The surface covered by this nanobody lay on a cyanovirin-N domain-containing protein from Hypoxylaceae and comprised a loop leading into a short helix, together with neighboring strands and their connecting loops. All structures and effects were computed, and none was confirmed by experiment.

Target sequence: MRLDIFILSPLATVLNASAIPRDISFANDSLVKAEDESYDCQGSIMCATVHVQACDIAVNSKLIRDDEPNYGSIGSGTPHRGACHGIGSDFGCAILIEGHPGCVRSGNDMWWDYQEIRHSGCHHCGHKYWRDGCATTIDYEPECDRIQ

Starting nanobody, numbered sequentially along the chain: QVQLQESGGGLVQAGGSLRLSCAASGRTSDIIVNGWFRKAPGKEREFVAAIIRSNGIAYYADSVKGRFAFSRDNAKNTVYLQMNSLKPEDTAVYYCVAEARVVNGNGPRRYYMYWGQGTQVTVSS

Structure prediction before any mutation:
């Protein structure tokens, strides 16, 4: 029917990347993010029930912290998808790599991704989009025991 | 294609009770979580309560736990928020929300969030 501003606004708001042109950042700050890196604090509405402490445990105690590309999306051929920490058997907080099969990440990079997600203003769940179609995801995970 | 219609808001004295209703229509079988959020003037929208459709377990924000109760009537595709012991701090527009998740093995998770129009709750001293 109508493809008015209302339809485009939600998609543009959710999917827009927060990129800083490299030339502008050089004048005041040498820290320039890649053009396709961005953050949001989206996730399941169950994320309001996920305390940051559970996510901290998943990230700080369960990630394999080295520089090897141990993590990746489904189909990437990596041994792991991420890490998860739960309270009981029903749910937990997961850190995951999501995206196309080329999305591969080290545990050390995921640890930094988590810090960046928190510094971007996310109190519960969120994403860092670090390459076209790739993300590090913090989310409520109902099948926490299946995350390897 | 889920549409949500809230009702049951109004003016109530502190200590009183209200029951909010949210009727869902459309593709309601895709909903995996129902929730309530609220927005007070000058504050960010905040989580109030949610219920997992598959097992009926409800979760509450700390500020409302013990005072609010989430329930549902599957035959009517309707969820309710019973609000007891209301405080002036509970004054807000209350929104019903429904979450459908598209499971995608390769891409980032997608959440289809459907929001009602909101219903005003005003708690006077």
């Amino acid at each position: 029917m109508r493809l008015d501003i209302f339809i485009l606004s939600p998609l543009a708001t959710v999917l827009n990347a927060s990129a800083i042109p490299r030339d502008i950042s050089f004048a005041n700050d040498s820290l320039v993010k890649a053009e396709d890196e961005s953050y949001d604090c989206q996730g399941s509405i169950m994320c309001a029930t996920v305390h940051v402490q559970a996510c901290d445990i998943a990230v700080n105690s369960k990630l394999i912290r080295d520089d090897e590309p141990n993590y990746g999306s489904i189909g990437s051929g990596t041994p792991h998808r991420g890490a998860c920490h739960g309270i009981g058997s029903d749910f937990g907080c997961a850190i995951l790599i999501e995206g196309h099969p080329g999305c591969v990440r080290s545990g050390n990079d995921m640890w930094w991704d988590y810090q960046e997600i928190r510094h971007s203003g996310c109190h519960h769940c969120g994403h860092k989009y670090w390459r076209d179609g790739c993300a590090t995801t913090i989310d409520y995970e109902p099948e926490c025991d299946r995350i390897q | 294609q889920v549409q949500l219609q809230e009702s049951g808001g109004g003016l109530v004295q502190a200590g009183g009770s209200l029951r909010l209703s949210c009727a869902a229509s459309g593709r309601t079988s895709d909903i995996i979580v129902n929730g309530w959020f609220r927005k007070a003037p000058g504050k960010e929208r905040e989580f109030v309560a949610a219920i997992i459709r598959s097992n009926g377990i409800a979760y509450y924000a700390d500020s409302v736990k013990g005072r609010f109760a989430f329930s549902r009537d599957n035959a009517k595709n309707t969820v309710y928020l019973q609000m007891n012991s209301l405080k002036p701090e509970d004054t807000a527009v209350y929104y019903c929300v429904a979450e459908a998740r598209v499971v995608n093995g390769n891409g980032p998770r997608r959440y289809y969030m459907y929001w009602g129009q909101g219903t005003q709750v005003t708690v006077s001293s």

At the outset, binder Val33, Phe37, Ile52, Tyr59 and Met113 gathered around Ile45 and Met46 of the target loop. From CDR3, Glu99 hydrogen-bonded to the same loop, while Arg109 reached an acidic patch formed by target Glu98, Asp139 and Glu141. Each design was compared with the template, the best sequence up to that point.

The first design changed Gly105 to Met at a CDR3 position with no lasting target contact. Predicted affinity was essentially unchanged, and the mutation was not kept. Met105 lay against target Pro101 and made a backbone hydrogen bond with His100, but binder Arg109 lost its salt bridge to target Asp139, so gains and losses may have canceled.

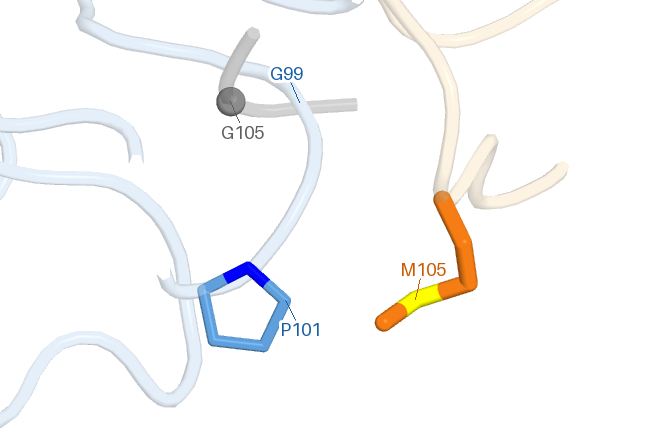
Gly105 to Met, with the old binder overlaid on the new pose, the old residue in gray, the new in orange, and target Gly99 and Pro101 in blue. Each close-up shows one of several predicted models, with close polar atoms joined by dashes; the text counts only contacts that most of the models share.

Two CDR3 mutations came next: Asn106 to Asp and Met113 to Lys. Asn106 had shared a backbone hydrogen bond with target Gly99, and Met113 had rested on target Ile45. Computed binding went up sharply, and the design became the template. Asp106 only grazed target Gly99 and His100, whereas Lys113 kept the Ile45 contact and hydrogen-bonded to the backbone of target Gly43. Lysine plausibly suited this site by combining a greasy stem with a donor at its tip, although neither mutation was tested alone.

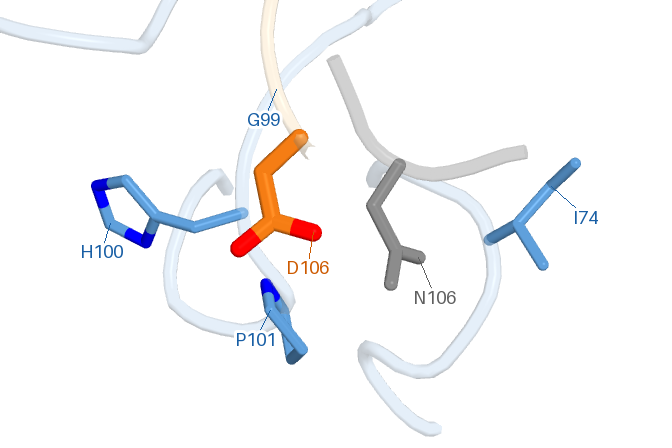
Asn106 to Asp, near target Ile74, Gly99, His100 and Pro101.

In CDR2, Ile52 to Trp enlarged a residue that only brushed target Tyr140 in this template. The predicted effect was negative, so isoleucine stayed. Trp52 contacted target Met46, Tyr140 and Pro142 and hydrogen-bonded to Tyr140; these added contacts did not explain the decline.

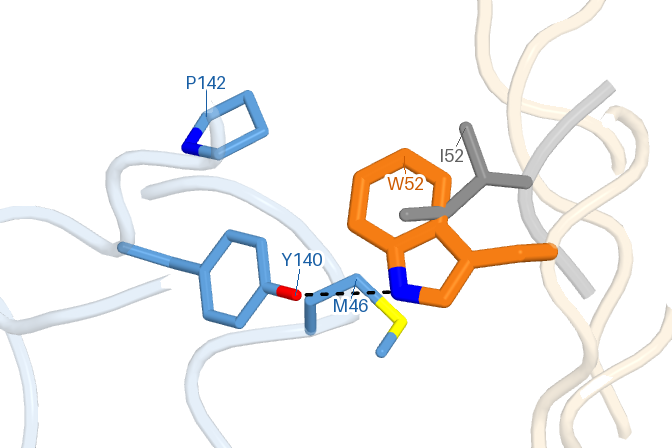
Ile52 to Trp, with target Met46, Tyr140 and Pro142.

Tyr111 to Ser altered a CDR3 residue that lay against target Gly43, Ser44 and Asp139 and hydrogen-bonded to the last. Predicted affinity fell, and the template was retained. Serine made no persistent contact, probably being too short to span the target's loop and strand.

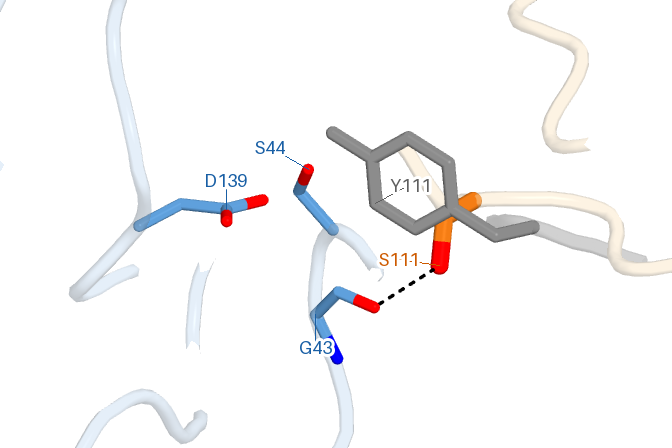
Tyr111 to Ser, with target Gly43, Ser44 and Asp139.

Gly35 to Asp added a side chain in CDR1, where the glycine lightly touched target Ile45. The calculation strongly disfavored it, and glycine was kept. The binder could not be placed reliably, perhaps because a carboxylate beside hydrophobic Ile45 would be both crowded and cut off from water.

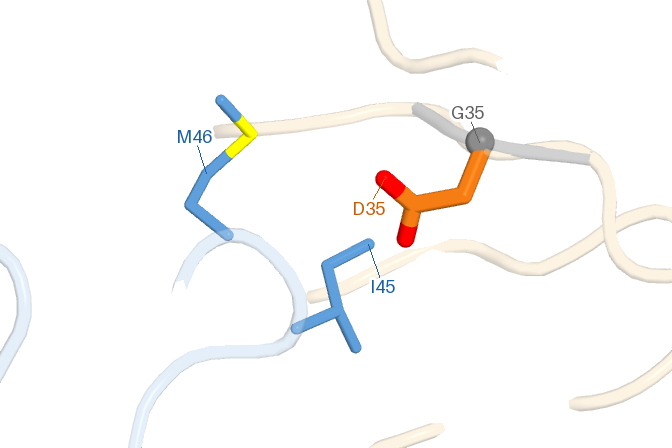
Gly35 to Asp, overlaid on the template pose beside target Ile45 and Met46.

Another design paired Asp106 to Tyr with Tyr111 to Ser. Asp106 had skimmed target Gly99 and His100, while Tyr111 had engaged target Gly43, Ser44 and Asp139. Computed binding went down, and both mutations were dropped. Tyr106 scarcely reached target Ile74 and Gly75, Ser111 had no regular partner, and binder Arg109 lost its backbone hydrogen bond to target Glu98. Given its earlier effect alone, the serine could have accounted for the decline.

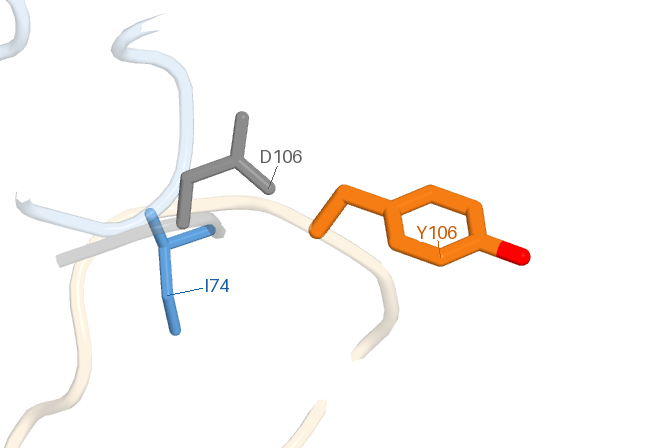
Asp106 to Tyr near target Ile74, with the old binder overlaid on the new pose.

Arg109 to Gln removed a CDR3 charge that formed salt bridges with target Glu98 and Glu141 but also sat near the positive target Arg81. Predicted affinity rose, and the mutation was carried forward. Gln109 made only glancing contact with target Tyr129, while binder Arg110 took over the salt bridge to Glu98. This neighbor may have met the acidic patch at a better angle; relief of repulsion was a less convincing explanation, because Arg110 also approached Arg81.

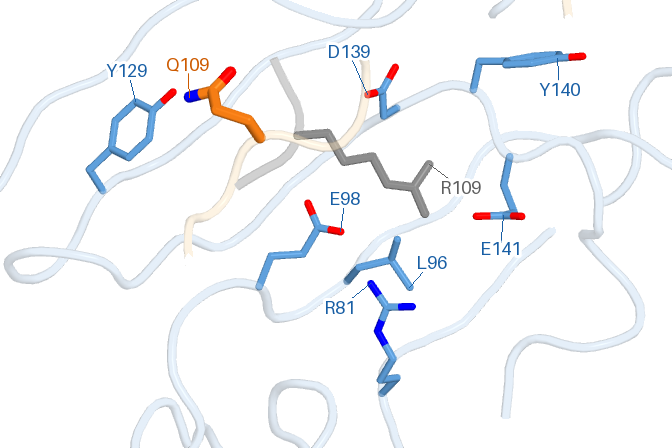
Arg109 to Gln, with target Arg81, Glu98, Tyr129 and Glu141.

Tyr111 to Thr was made on this template, where the tyrosine contacted target Ser44 and Asp139 and hydrogen-bonded to the backbone of Tyr140. The predicted effect was strongly negative, and tyrosine remained. Thr111 held no stable contact, and the binder shifted, losing a backbone hydrogen bond between its Asp106 and target His100 and the contact of its Pro108 with target Tyr129. The tyrosine thus appeared to brace other parts of CDR3.

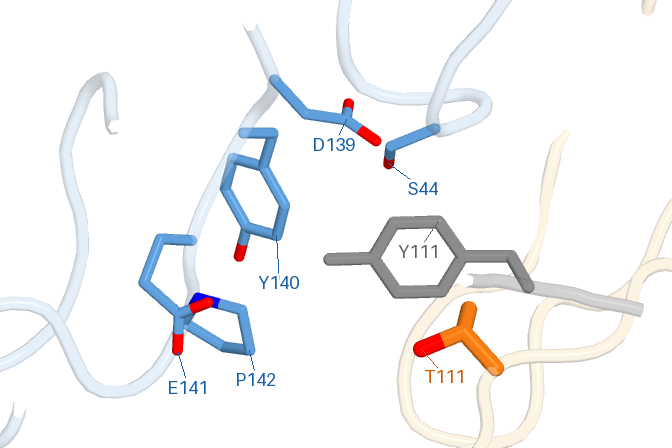
Tyr111 to Thr, with target Ser44, Asp139 and Tyr140.

Tyr111 to His offered a smaller aromatic ring to the same target residues. Computed binding dropped steeply, leaving the template as it was. His111 merely grazed target Pro142, and the same Asp106 and Pro108 contacts disappeared. Aromatic character alone seemed insufficient without tyrosine's length and hydroxyl.

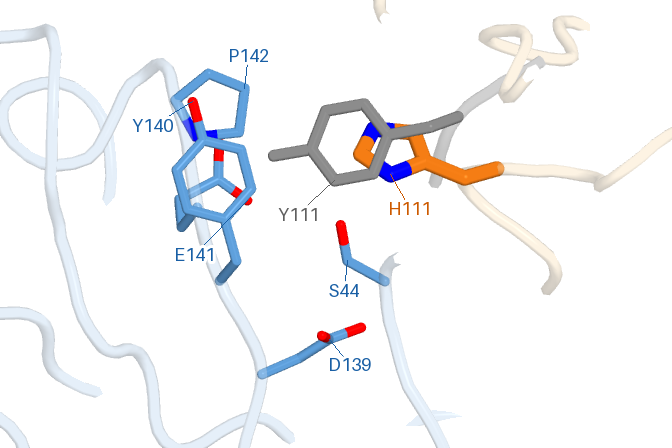
Tyr111 to His, with target Ser44, Asp139, Tyr140 and Pro142.

Binder Glu99 to Ser shortened a CDR3 side chain that lay against target Ser44 and Ile45, hydrogen-bonding to the former and to the backbone of the latter. The design was heavily disfavored by the calculation and was discarded. No dependable binding mode emerged, suggesting that serine could not replace the carboxylate's hold on the loop.

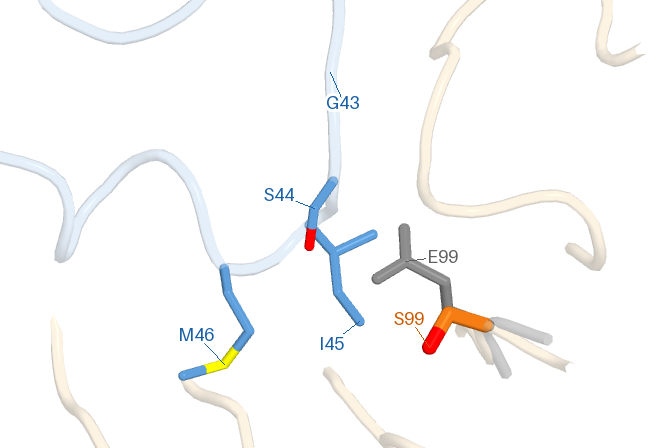
Glu99 to Ser, overlaid on the template pose beside target Gly43 through Met46.

Arg101 to Pro and Pro108 to Val were introduced together in CDR3. Arg101 had formed a salt bridge with target Glu141 and touched Pro142; Pro108 had rested on target Glu98, Tyr129 and Ala135. The predicted effect was positive, and both entered the template. Pro101 had no consistent target contact, Val108 stayed on Tyr129 and Ala135, and binder Val33 gained target Tyr140, although Tyr111 no longer lay against target Asp139. Proline may have stiffened the loop, or valine may have fitted the nonpolar strand surface better; their contributions were not separated.

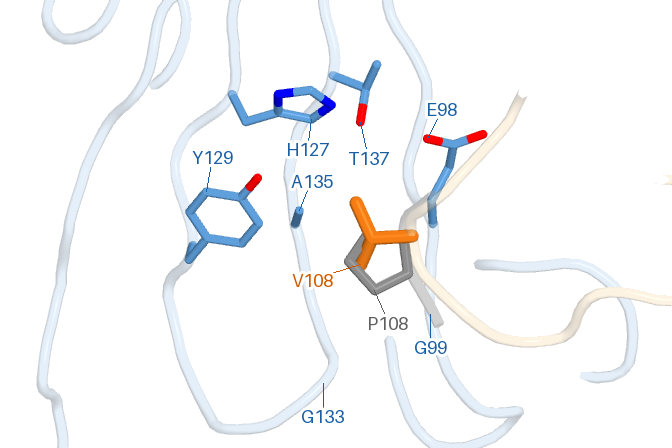
Pro108 to Val, with target Glu98, Tyr129 and Ala135.

Asn55 to Asp, in CDR2, was then combined with Glu99 to Gly. Asn55 had hydrogen-bonded to target Ser89, and Glu99 to target Ser44 and the Ile45 backbone. Predicted affinity fell greatly, and neither was adopted. The binder docked differently, with neither new residue in sustained contact. Losing the glutamate was the likelier cause, given the serine result, but a cost from Asp55 could not be excluded.

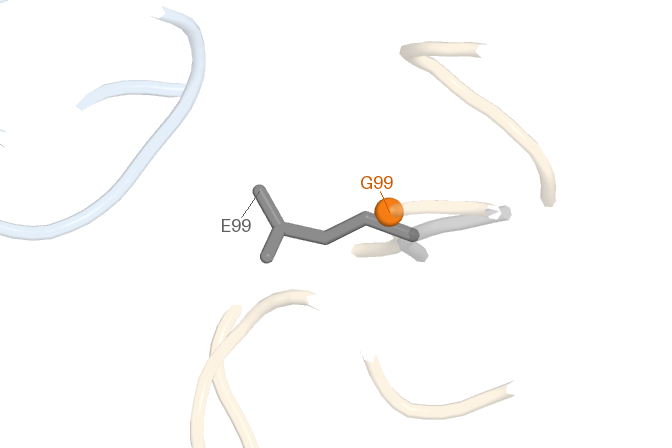
Glu99 to Gly, with the old binder overlaid on the new pose.

Asp106 to Tyr was next made alone, at a residue whose backbone now hydrogen-bonded to that of target His100. Computed binding held about level, and aspartate stayed. Tyr106 preserved the bond and added contact with target Pro101, while binder Val108 gained target Glu98 and Cys134. An interaction made through the main chain presumably tolerated either side chain.

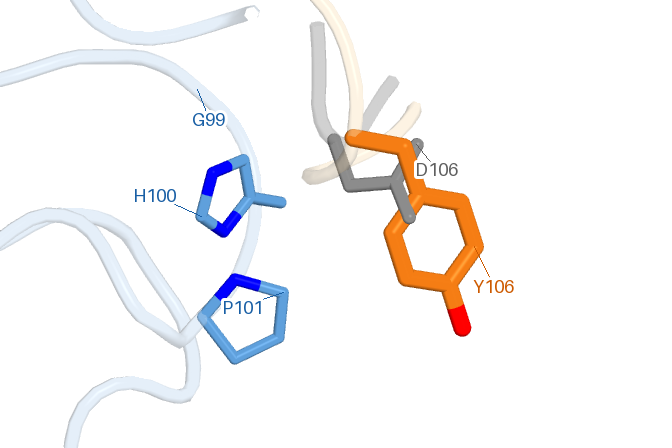
Asp106 to Tyr, with target Gly99, His100 and Pro101.

Ser54 to Gly accompanied Glu99 to Ile. Ser54, in CDR2, had no regular target partner, whereas Glu99 still held target Ser44 and Ile45. The calculation disfavored the pair by a wide margin, and the template stood. The binder's placement was uncertain, probably because an isoleucine side chain cannot accept hydrogen bonds, though the glycine's role was not isolated.

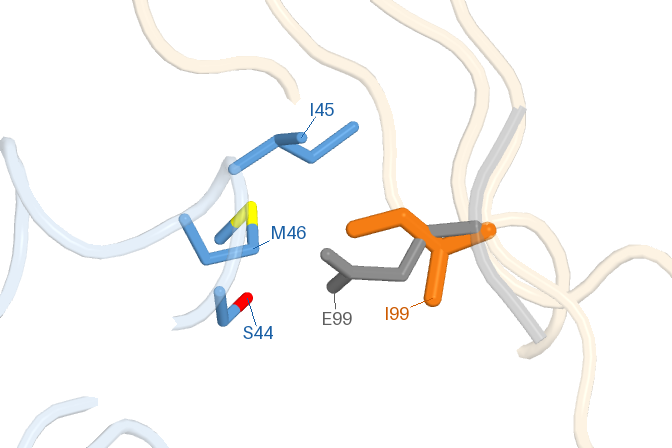
Glu99 to Ile, overlaid on the template pose beside target Ser44, Ile45 and Met46.

Glu99 to Leu exchanged that same partner of target Ser44 and Ile45 for a nonpolar residue of similar size. The predicted effect was large and negative, so glutamate was retained. Leu99 met target Trp112 and Glu116 in a different binding mode, implying that bulk alone could not hold the original loop.

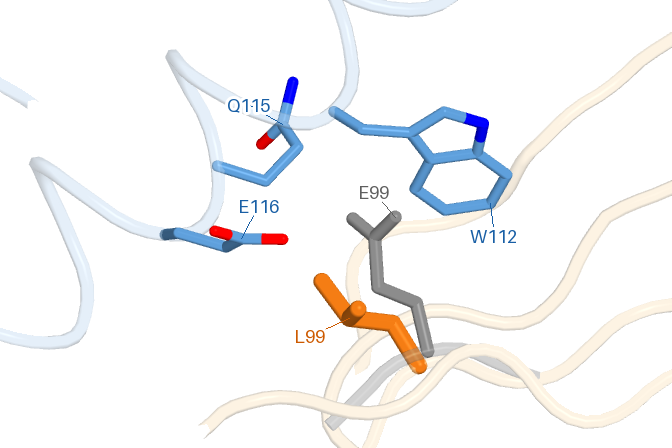
Glu99 to Leu near target Trp112, Gln115 and Glu116, with the old binder overlaid on the new pose.

The best design carried Arg101 to Pro, Asn106 to Asp, Pro108 to Val, Arg109 to Gln and Met113 to Lys. Its interface was modeled with confidence, and its predicted affinity was far above that of the starting nanobody.

Final sequence: QVQLQESGGGLVQAGGSLRLSCAASGRTSDIIVNGWFRKAPGKEREFVAAIIRSNGIAYYADSVKGRFAFSRDNAKNTVYLQMNSLKPEDTAVYYCVAEAPVVNGDGVQRYYKYWGQGTQVTVSS

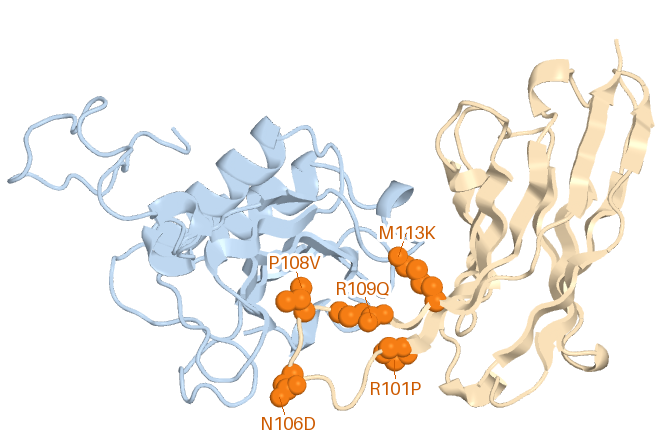
The final complex, with the target in pale blue, the binder in pale orange and the mutated side chains as orange spheres.

Overall, the predictions favored a hydrophobic cradle around target Ile45 and Met46, built from binder Val33, Phe37, Ile52, Tyr59 and Val97. They most clearly favored glutamate at binder position 99, bonded to target Ser44 and the Ile45 backbone, and tyrosine at 111, reaching the target Tyr140 backbone. The preferred arrangement also placed Arg110 on the acidic patch, with a neutral glutamine at 109. Lys113 beside target Gly43 and Val108 on target Tyr129 and Ala135 were favored as parts of double mutations, with Asp106 and Pro101 respectively. Binder positions 105 and 106 accepted larger residues without computed benefit. The calculation argued against replacing Glu99 or Tyr111, placing aspartate at 35, or enlarging Ile52 to tryptophan.